# Designing a minibinder for fructose-6-phosphate aldolase 1

The target is fructose-6-phosphate aldolase 1 from Gammaproteobacteria.

Target sequence: MEFYLDTADTAQVRQFIRSLPLSGVTTNPSLVAKVRRPLSDILNELRDMLGEKTRLFVQILANHPDKMVEEAIKLSEQHRNLVIKIPVTLSGLEAIKQLTAQNIPTLGTAVYGAGQGFFGSIGRSKLYRPLCQPY

Starting binder: ERRVTVRDRERLDDLDDAVRVIIVFDRGGLRRVITARLVRVRGDDDTYIIIPDDGVTVEEIIAALQ

In silico complex, binder last:
């Protein structure tokens, strides 16, 4: 069993970290935007609080596959034990293929449908997770 | 030791502090993902309440935690 907090608010993480055996923290662009802090500062604080064994999930913002790969590599060089969330578009699938070849962990995210399913794997494989659509 | 209770939302007045949680577990050879809200009981640092999201039952949360 793996247990994740879904937040970019480091005060919320601090509130629960002492009592819960967290496997990591998941984020998304909306959560990051709400806290009005640079992503790098958020990730550094989370790593400092959670230690090296936990996974941090962060979504890339680029739309072109080459830029997605570049962004993911840069983040993975600056921060340890990341999983890169990538929308499962044609560009995203191309980026996932390239990053998998470089052993960068990814999680594919759904771009439609409300779902409880989870696709993918961690480490040398791909991870996919459905996203809930507003429509 | 920590105390975790799974409850419906009906009696919780301070969900403003709730954080979404994602629980990943294996069942029947399949990797499953469920979501809920987690709330610390005000004034009690050792007690937590898990509230299933829409479409998730209390029984599913309990099974995932076992």
């Amino acid at each position: 069993m793996e247990f994740y907090l879904d937040t970019a608010d480091t005060a919320q993480v601090r509130q629960f970290i002492r009592s819960l055996p967290l496997s990591g923290v998941t984020t998304n662009p909306s959560l990051v935007a709400k806290v009005r802090r640079p992503l790098s500062d958020i990730l550094n604080e989370l790593r400092d609080m959670l230690g090296e064994k936990t996974r941090l999930f962060v979504q890339i913002l680029a739309n072109h596959p080459d830029k997605m790969v570049e962004e993911a590599i840069k983040l993975s060089e600056q921060h340890r034990n990341l999983v890169i969330k990538i929308p499962v578009t044609l560009s995203g699938l191309e980026a996932i293929k390239q990053l998998t070849a470089q052993n960068i962990p990814t999680l594919g995210t759904a771009v439609y449908g409300a779902g409880q399913g989870f696709f993918g794997s961690i480490g040398r494989s791909k991870l996919y997770r459905p996203l809930c659509q507003p429509y | 030791e920590r105390r975790v209770t799974v409850r419906d939302r009906e009696r919780l007045d301070d969900l403003d502090d709730a954080v979404r949680v994602i629980i990943v577990f294996d069942r029947g050879g399949l990797r499953r993902v469920i979501t809920a809200r987690l709330v610390r009981v005000r004034g009690d640092d050792d007690t937590y309440i898990i509230i299933p999201d829409d479409g998730v039952t209390v029984e599913e949360i309990i099974a995932a935690l076992q």

All structures and binding effects here, however plausible, are computed predictions rather than measurements.

## Variant 1

Briefly, what do F to S at position 25 and A to L at position 64 do to binding?

Result: They severely impair predicted binding. In the template, the best design so far, both binder residues only graze target M1. The variant has no reliable binding pose, which such light contacts do not explain.

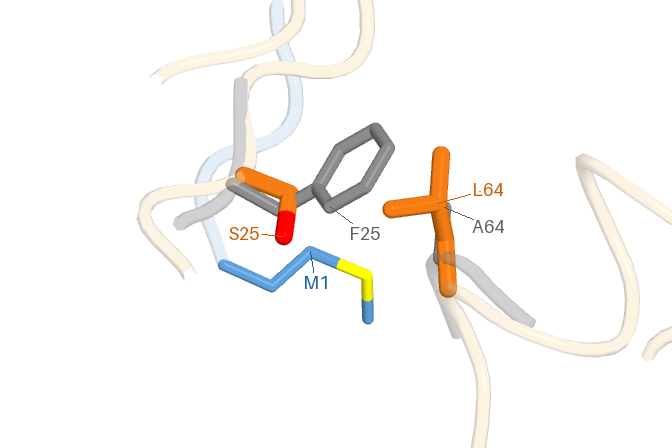
Binder substitutions F25S and A64L near target M1, with old side chains gray, new ones orange and target residues blue. Dashes in these pictures mark polar contacts in a single prediction; the text counts only contacts that most of the models share.

## Variant 2

Do I to L at position 23 and V to P at position 24 reduce affinity?

Result: Yes, predicted affinity falls sharply, and the model cannot place the binder. In the template's second strand, I23 rests against target M1 and F3, while V24 forms a backbone hydrogen bond with target E2. Proline lacks a backbone NH, so it may disrupt this strand pairing.

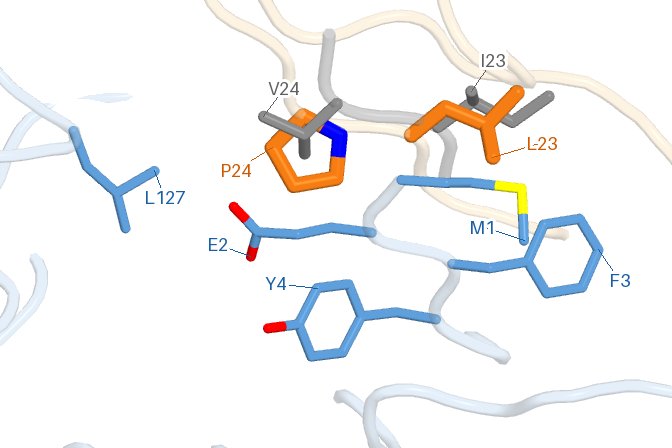
Binder I23L and V24P with target M1, E2, F3 and Y4.

## Variant 3

Do I to D at position 22, V to L at 33 and D to R at 45 damage binding?

Result: They do; modelled binding suffers badly, leaving no dependable pose. Template I22 pairs its backbone with target Y4 and lies against target D6 and T26; the other two positions make no lasting contact. An aspartate beside the negatively charged target D6 is a plausible cause.

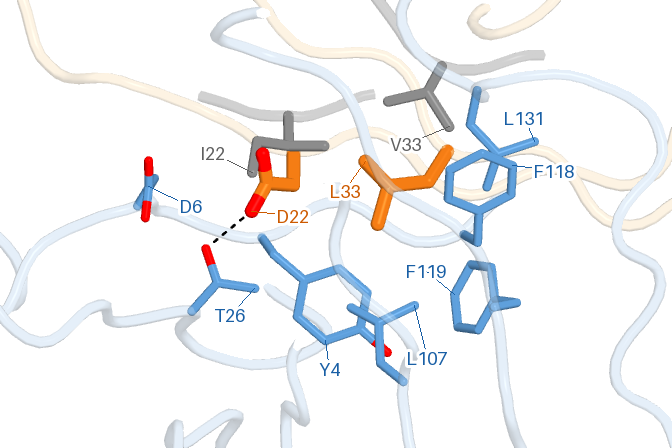
Binder I22D and V33L with target Y4, D6, T26, F118 and F119.

## Variant 4

Briefly, how do R to H at position 2 and V to Q at position 21 affect binding?

Result: They greatly impair predicted binding, and no convincing complex forms. Binder R2 had touched target S19, and V21 had met target F3. Polar glutamine probably suits that aromatic neighbor poorly, though neither substitution is tested alone.

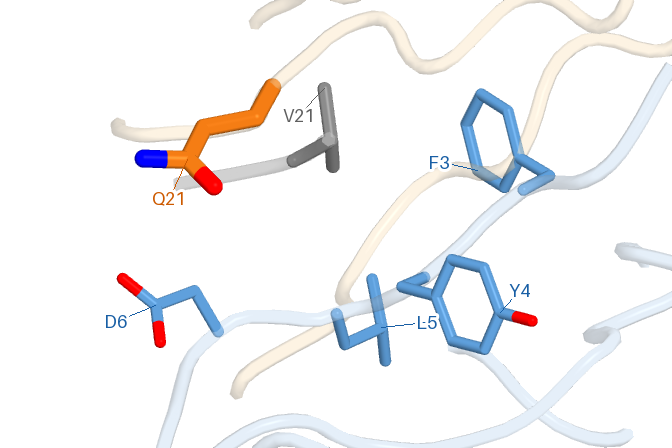
Binder V21Q, laid onto the template's pose, with target F3, Y4, L5 and D6.

## Variant 5

Do A to Q at position 18, V to A at 24 and D to I at 45 reduce affinity?

Result: Yes, predicted affinity decreases. Binder A24 keeps the backbone bond to target E2 but loses valine's packing against target Y4. The pose moves, and binder R20 loses its salt bridge to target D6. A new hydrogen bond from binder residue 18 to target Q12 apparently cannot compensate.

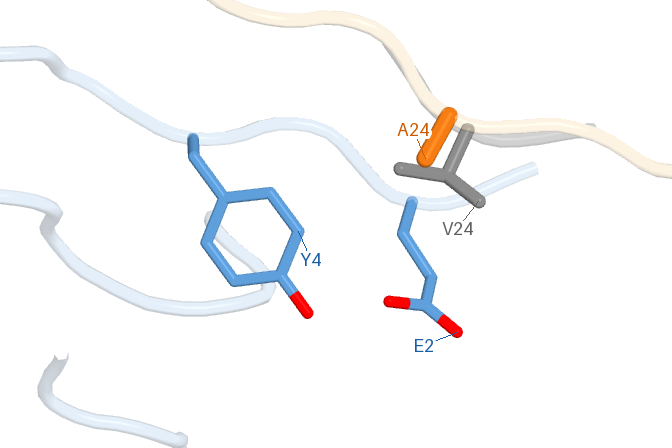
Binder V24A with target E2 and Y4.

## Variant 6

Do R to P at position 2, L to I at 38 and R to Q at 40 damage binding?

Result: They don't; predicted binding improves, and this becomes the template. Binder P2 keeps target S19 and adds L20, while I38 keeps target F16 but releases L20. Binder Q40 hydrogen-bonds to target Q15, which arginine only brushed. Elsewhere, binder I22, F25 and Y48 gain packing against target F118, M1 and L20, respectively. No single substitution can take the credit.

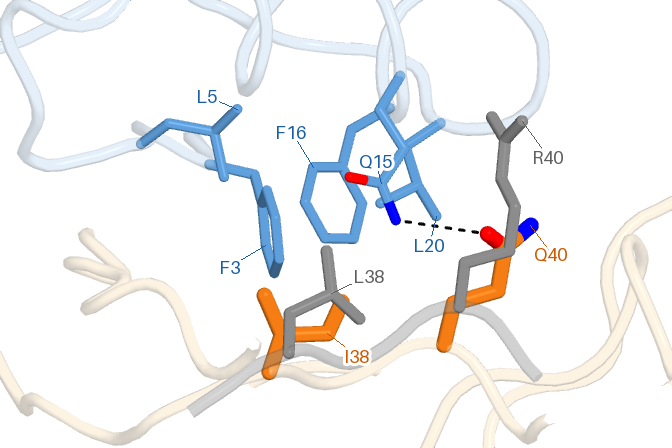
Binder L38I and R40Q with target Q15, F16 and L20.

## Variant 7

Briefly, what do F to A at position 25 and I to W at position 50 do to binding?

Result: They strongly impair computed binding. Binder A25 loses phenylalanine's contact with target M1, while W50 presses against target F3, which isoleucine only skimmed. Losing the ring at 25 may be costly, or tryptophan may crowd the binder's fold.

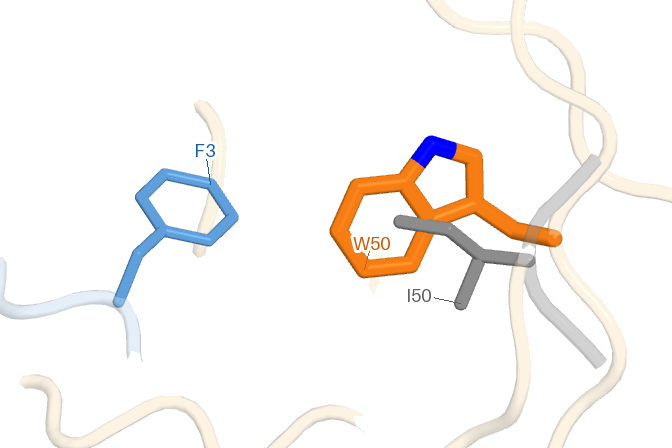
Binder I50W with target F3.

## Variant 8

Do F to Y at position 25 and D to N at position 46 reduce affinity?

Result: No, predicted affinity increases, and both substitutions join the template. Binder Y25 keeps a ring against target M1, and loop residue 46, now uncharged, still just reaches target S19. Binder V33 gains contact with target F118, and I38 with target F3, suggesting a snugger overall fit.

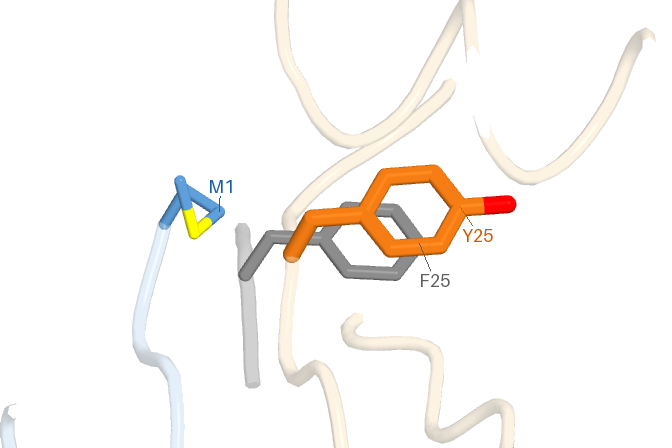
Binder F25Y with target M1.

## Variant 9

Do I to K at position 23 and Q to F at position 40 damage binding?

Result: They do; predicted binding suffers heavily, with no trustworthy pose. Lysine brings a charge to where binder I23 met the hydrophobic target M1 and F3. Phenylalanine cannot reproduce binder Q40's side-chain hydrogen bond to target Q15. Either could contribute.

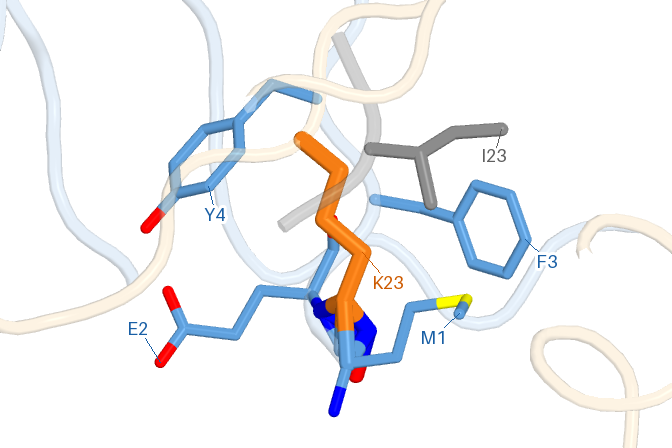
Binder I23K with target M1, E2, F3 and Y4.

## Variant 10

Briefly, how do Q to R at position 40 and Y to F at position 48 affect binding?

Result: They have little predicted effect, so the template stays. Binder R40 loses the hydrogen bond to target Q15. Binder F48 loses the one to target S19 but still covers target F16 and L20. Binder N46 now bonds to S19, perhaps offsetting these losses.

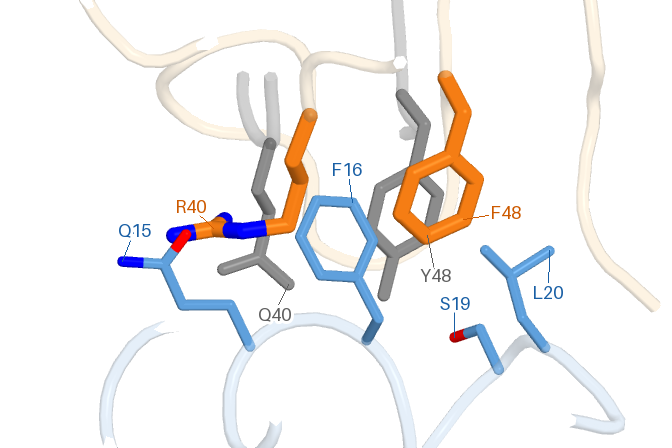
Binder Q40R and Y48F with target Q15, F16, S19 and L20.

## Variant 11

Do D to R at position 8 and I to L at position 23 reduce affinity?

Result: No, computed affinity rises, giving a new template. Binder loop position 8 stays off the interface, and L23 keeps target F3 while releasing M1. Binder N46 gains a hydrogen bond to target S19, but packing against target F3 and F118 is lost elsewhere, so the contacts do not clearly explain the gain. Leucine's acceptance here points to proline as the problem in variant 2.

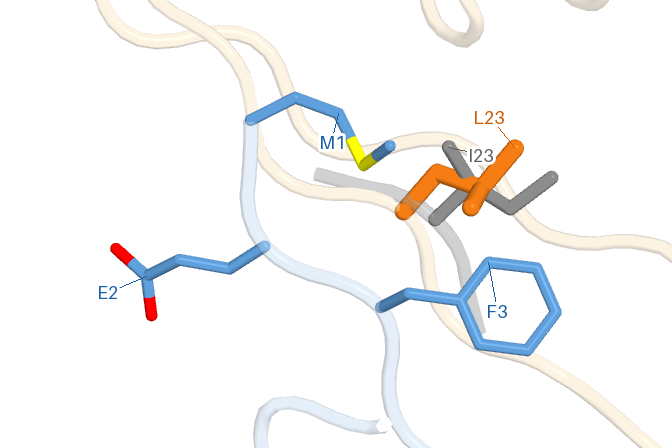
Binder I23L with target M1, E2 and F3.

## Variant 12

Do D to E at position 44 and I to L at position 50 damage binding?

Result: They don't; predicted binding is about level, and the template is kept. Both substitutions are conservative. Binder position 44 stays clear of the target, and position 50 gives up only a marginal touch on target F3.

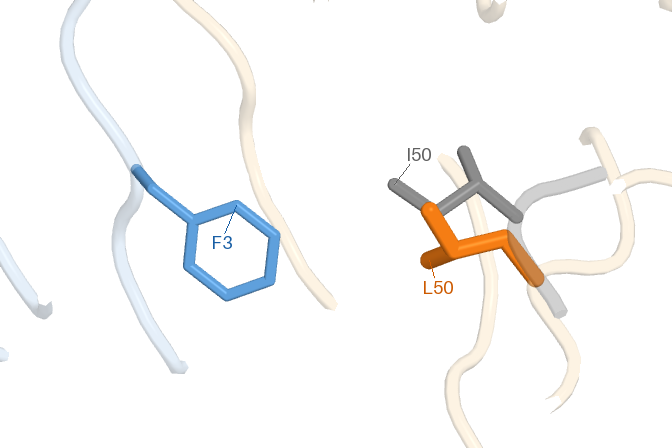
Binder I50L with target F3.

## Variant 13

Briefly, what do R to L at position 7, R to E at 9 and A to E at 63 do to binding?

Result: They severely impair predicted binding. None of these binder positions holds a target contact before or after, so the interface offers no explanation. All three make the binder more negative, which might affect its fold or its overall electrostatics.

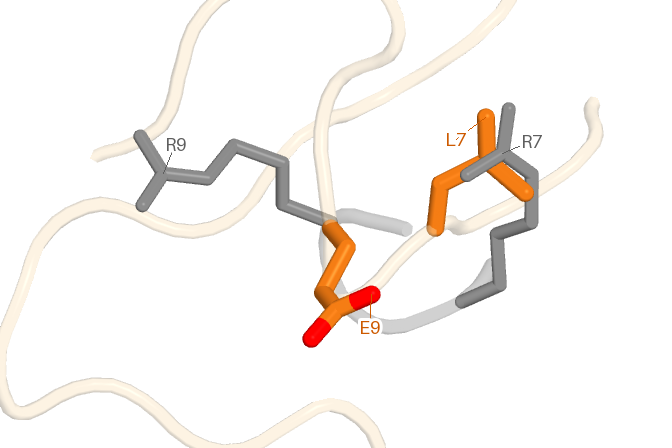
Binder R7L and R9E, with no target residue close enough to draw.

## Variant 14

Do L to R at position 30, I to V at 34 and V to I at 39 reduce affinity?

Result: No, predicted affinity seems steady, and the template remains. These positions in the binder's third strand make no persistent target contact. The pose moves and binder P2 and N46 let go of target S19, at little apparent cost.

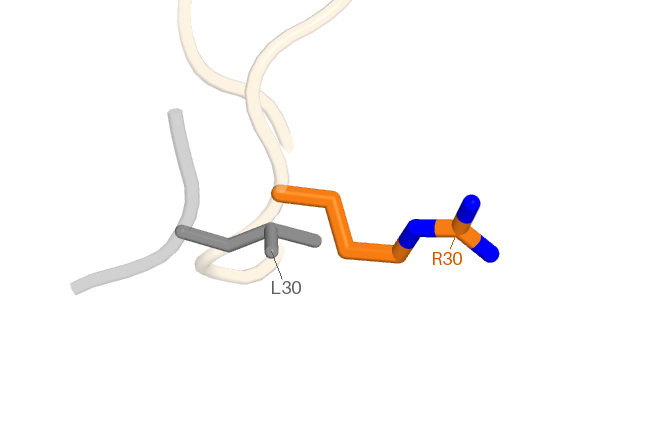
Binder L30R, with no target residue close enough to draw.

## Variant 15

Do P to Q at position 2 and Q to T at position 40 damage binding?

Result: They do; modelled binding suffers. Binder Q2 hydrogen-bonds to target S19 but loses proline's contact with L20. Binder T40 touches target Q15 and F16 without glutamine's hydrogen bond. Binder N46 also loses its bond to target S19, and V24 its packing against target E2. Since variant 10 tolerates losing the Q15 bond, that loss alone probably isn't the cause.

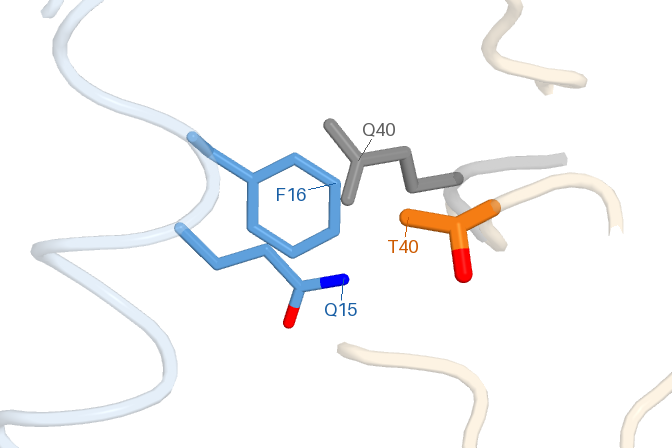
Binder Q40T with target Q15 and F16.

## Variant 16

Briefly, how do V to P at position 24 and D to P at position 54 affect binding?

Result: They greatly impair predicted binding. Binder P24 still touches target E2 and Y4 and adds Y128, but the backbone hydrogen bond to E2 disappears. Binder loop position 54 stays off the interface. Together with variant 2, this suggests that side-chain packing cannot replace strand pairing.

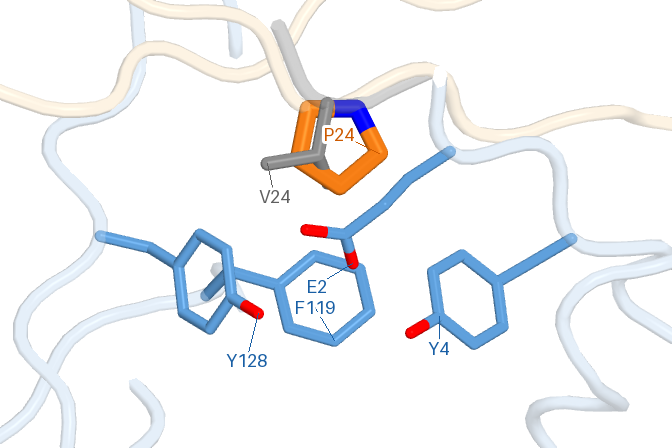
Binder V24P with target E2, Y4, F119 and Y128.

## Variant 17

Do I to G at position 38, Q to L at 40 and A to P at 64 reduce affinity?

Result: Yes, predicted affinity drops steeply, and no credible pose remains. Glycine removes the binder side chain that met target F16, and leucine removes the amide that bonded to target Q15. Proline may also distort the binder's helix near target M1. These effects cannot be separated.

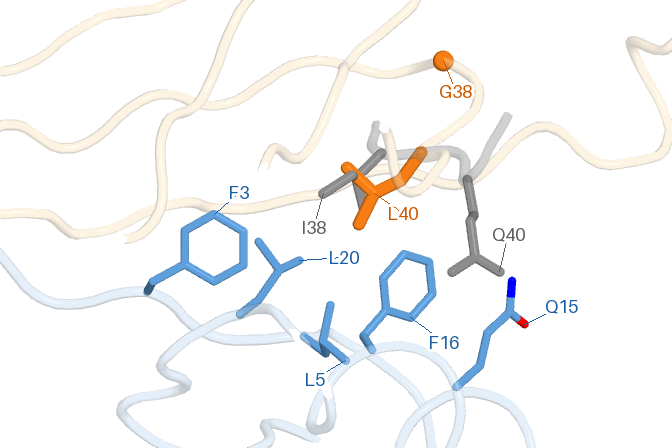
Binder I38G and Q40L, laid onto the template's pose, with target Q15, F16 and L20.

## What this target wants

The best design is variant 11, which also carries the substitutions of variants 6 and 8. It is predicted to bind far better than the starting binder, with a confidently modelled interface.

Final binder: EPRVTVRRRERLDDLDDAVRVILVYDRGGLRRVITARIVQVRGDDNTYIIIPDDGVTVEEIIAALQ

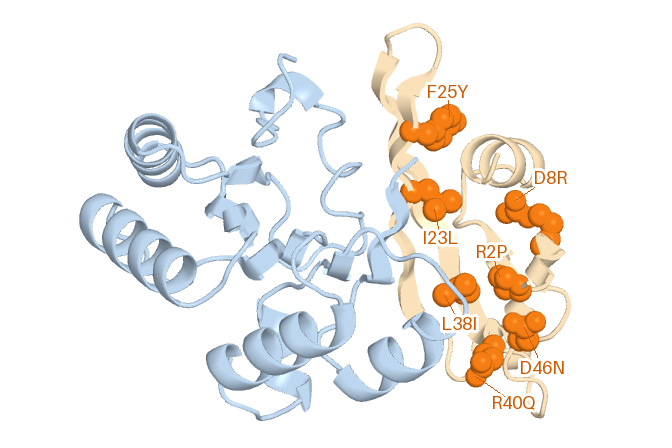
The final complex, with the target pale blue, the binder pale orange and side chains that differ from the start as orange spheres.

The predictions favor an unbroken strand pairing, with binder R20, I22 and V24 making backbone hydrogen bonds to target D6, Y4 and E2. Along that strand they favor branched hydrophobic side chains: binder V19 against target L5 and F16, V21 and L23 against target F3, I22 against target T26 and F119, and V24 against target Y4. An aromatic residue at binder position 25 also appears useful.

Over target F16, S19 and L20, the predictions favor nonpolar cover from binder P2, I38 and an aromatic ring at 48. Binder Q40 and N46 add hydrogen bonds to target Q15 and S19, though each bond seems dispensable.

They disfavor proline at binder position 24, polar or charged side chains at 21 to 23, and small ones at 24, 25 and 38. Each warning comes from variants with several substitutions, so each is an inference.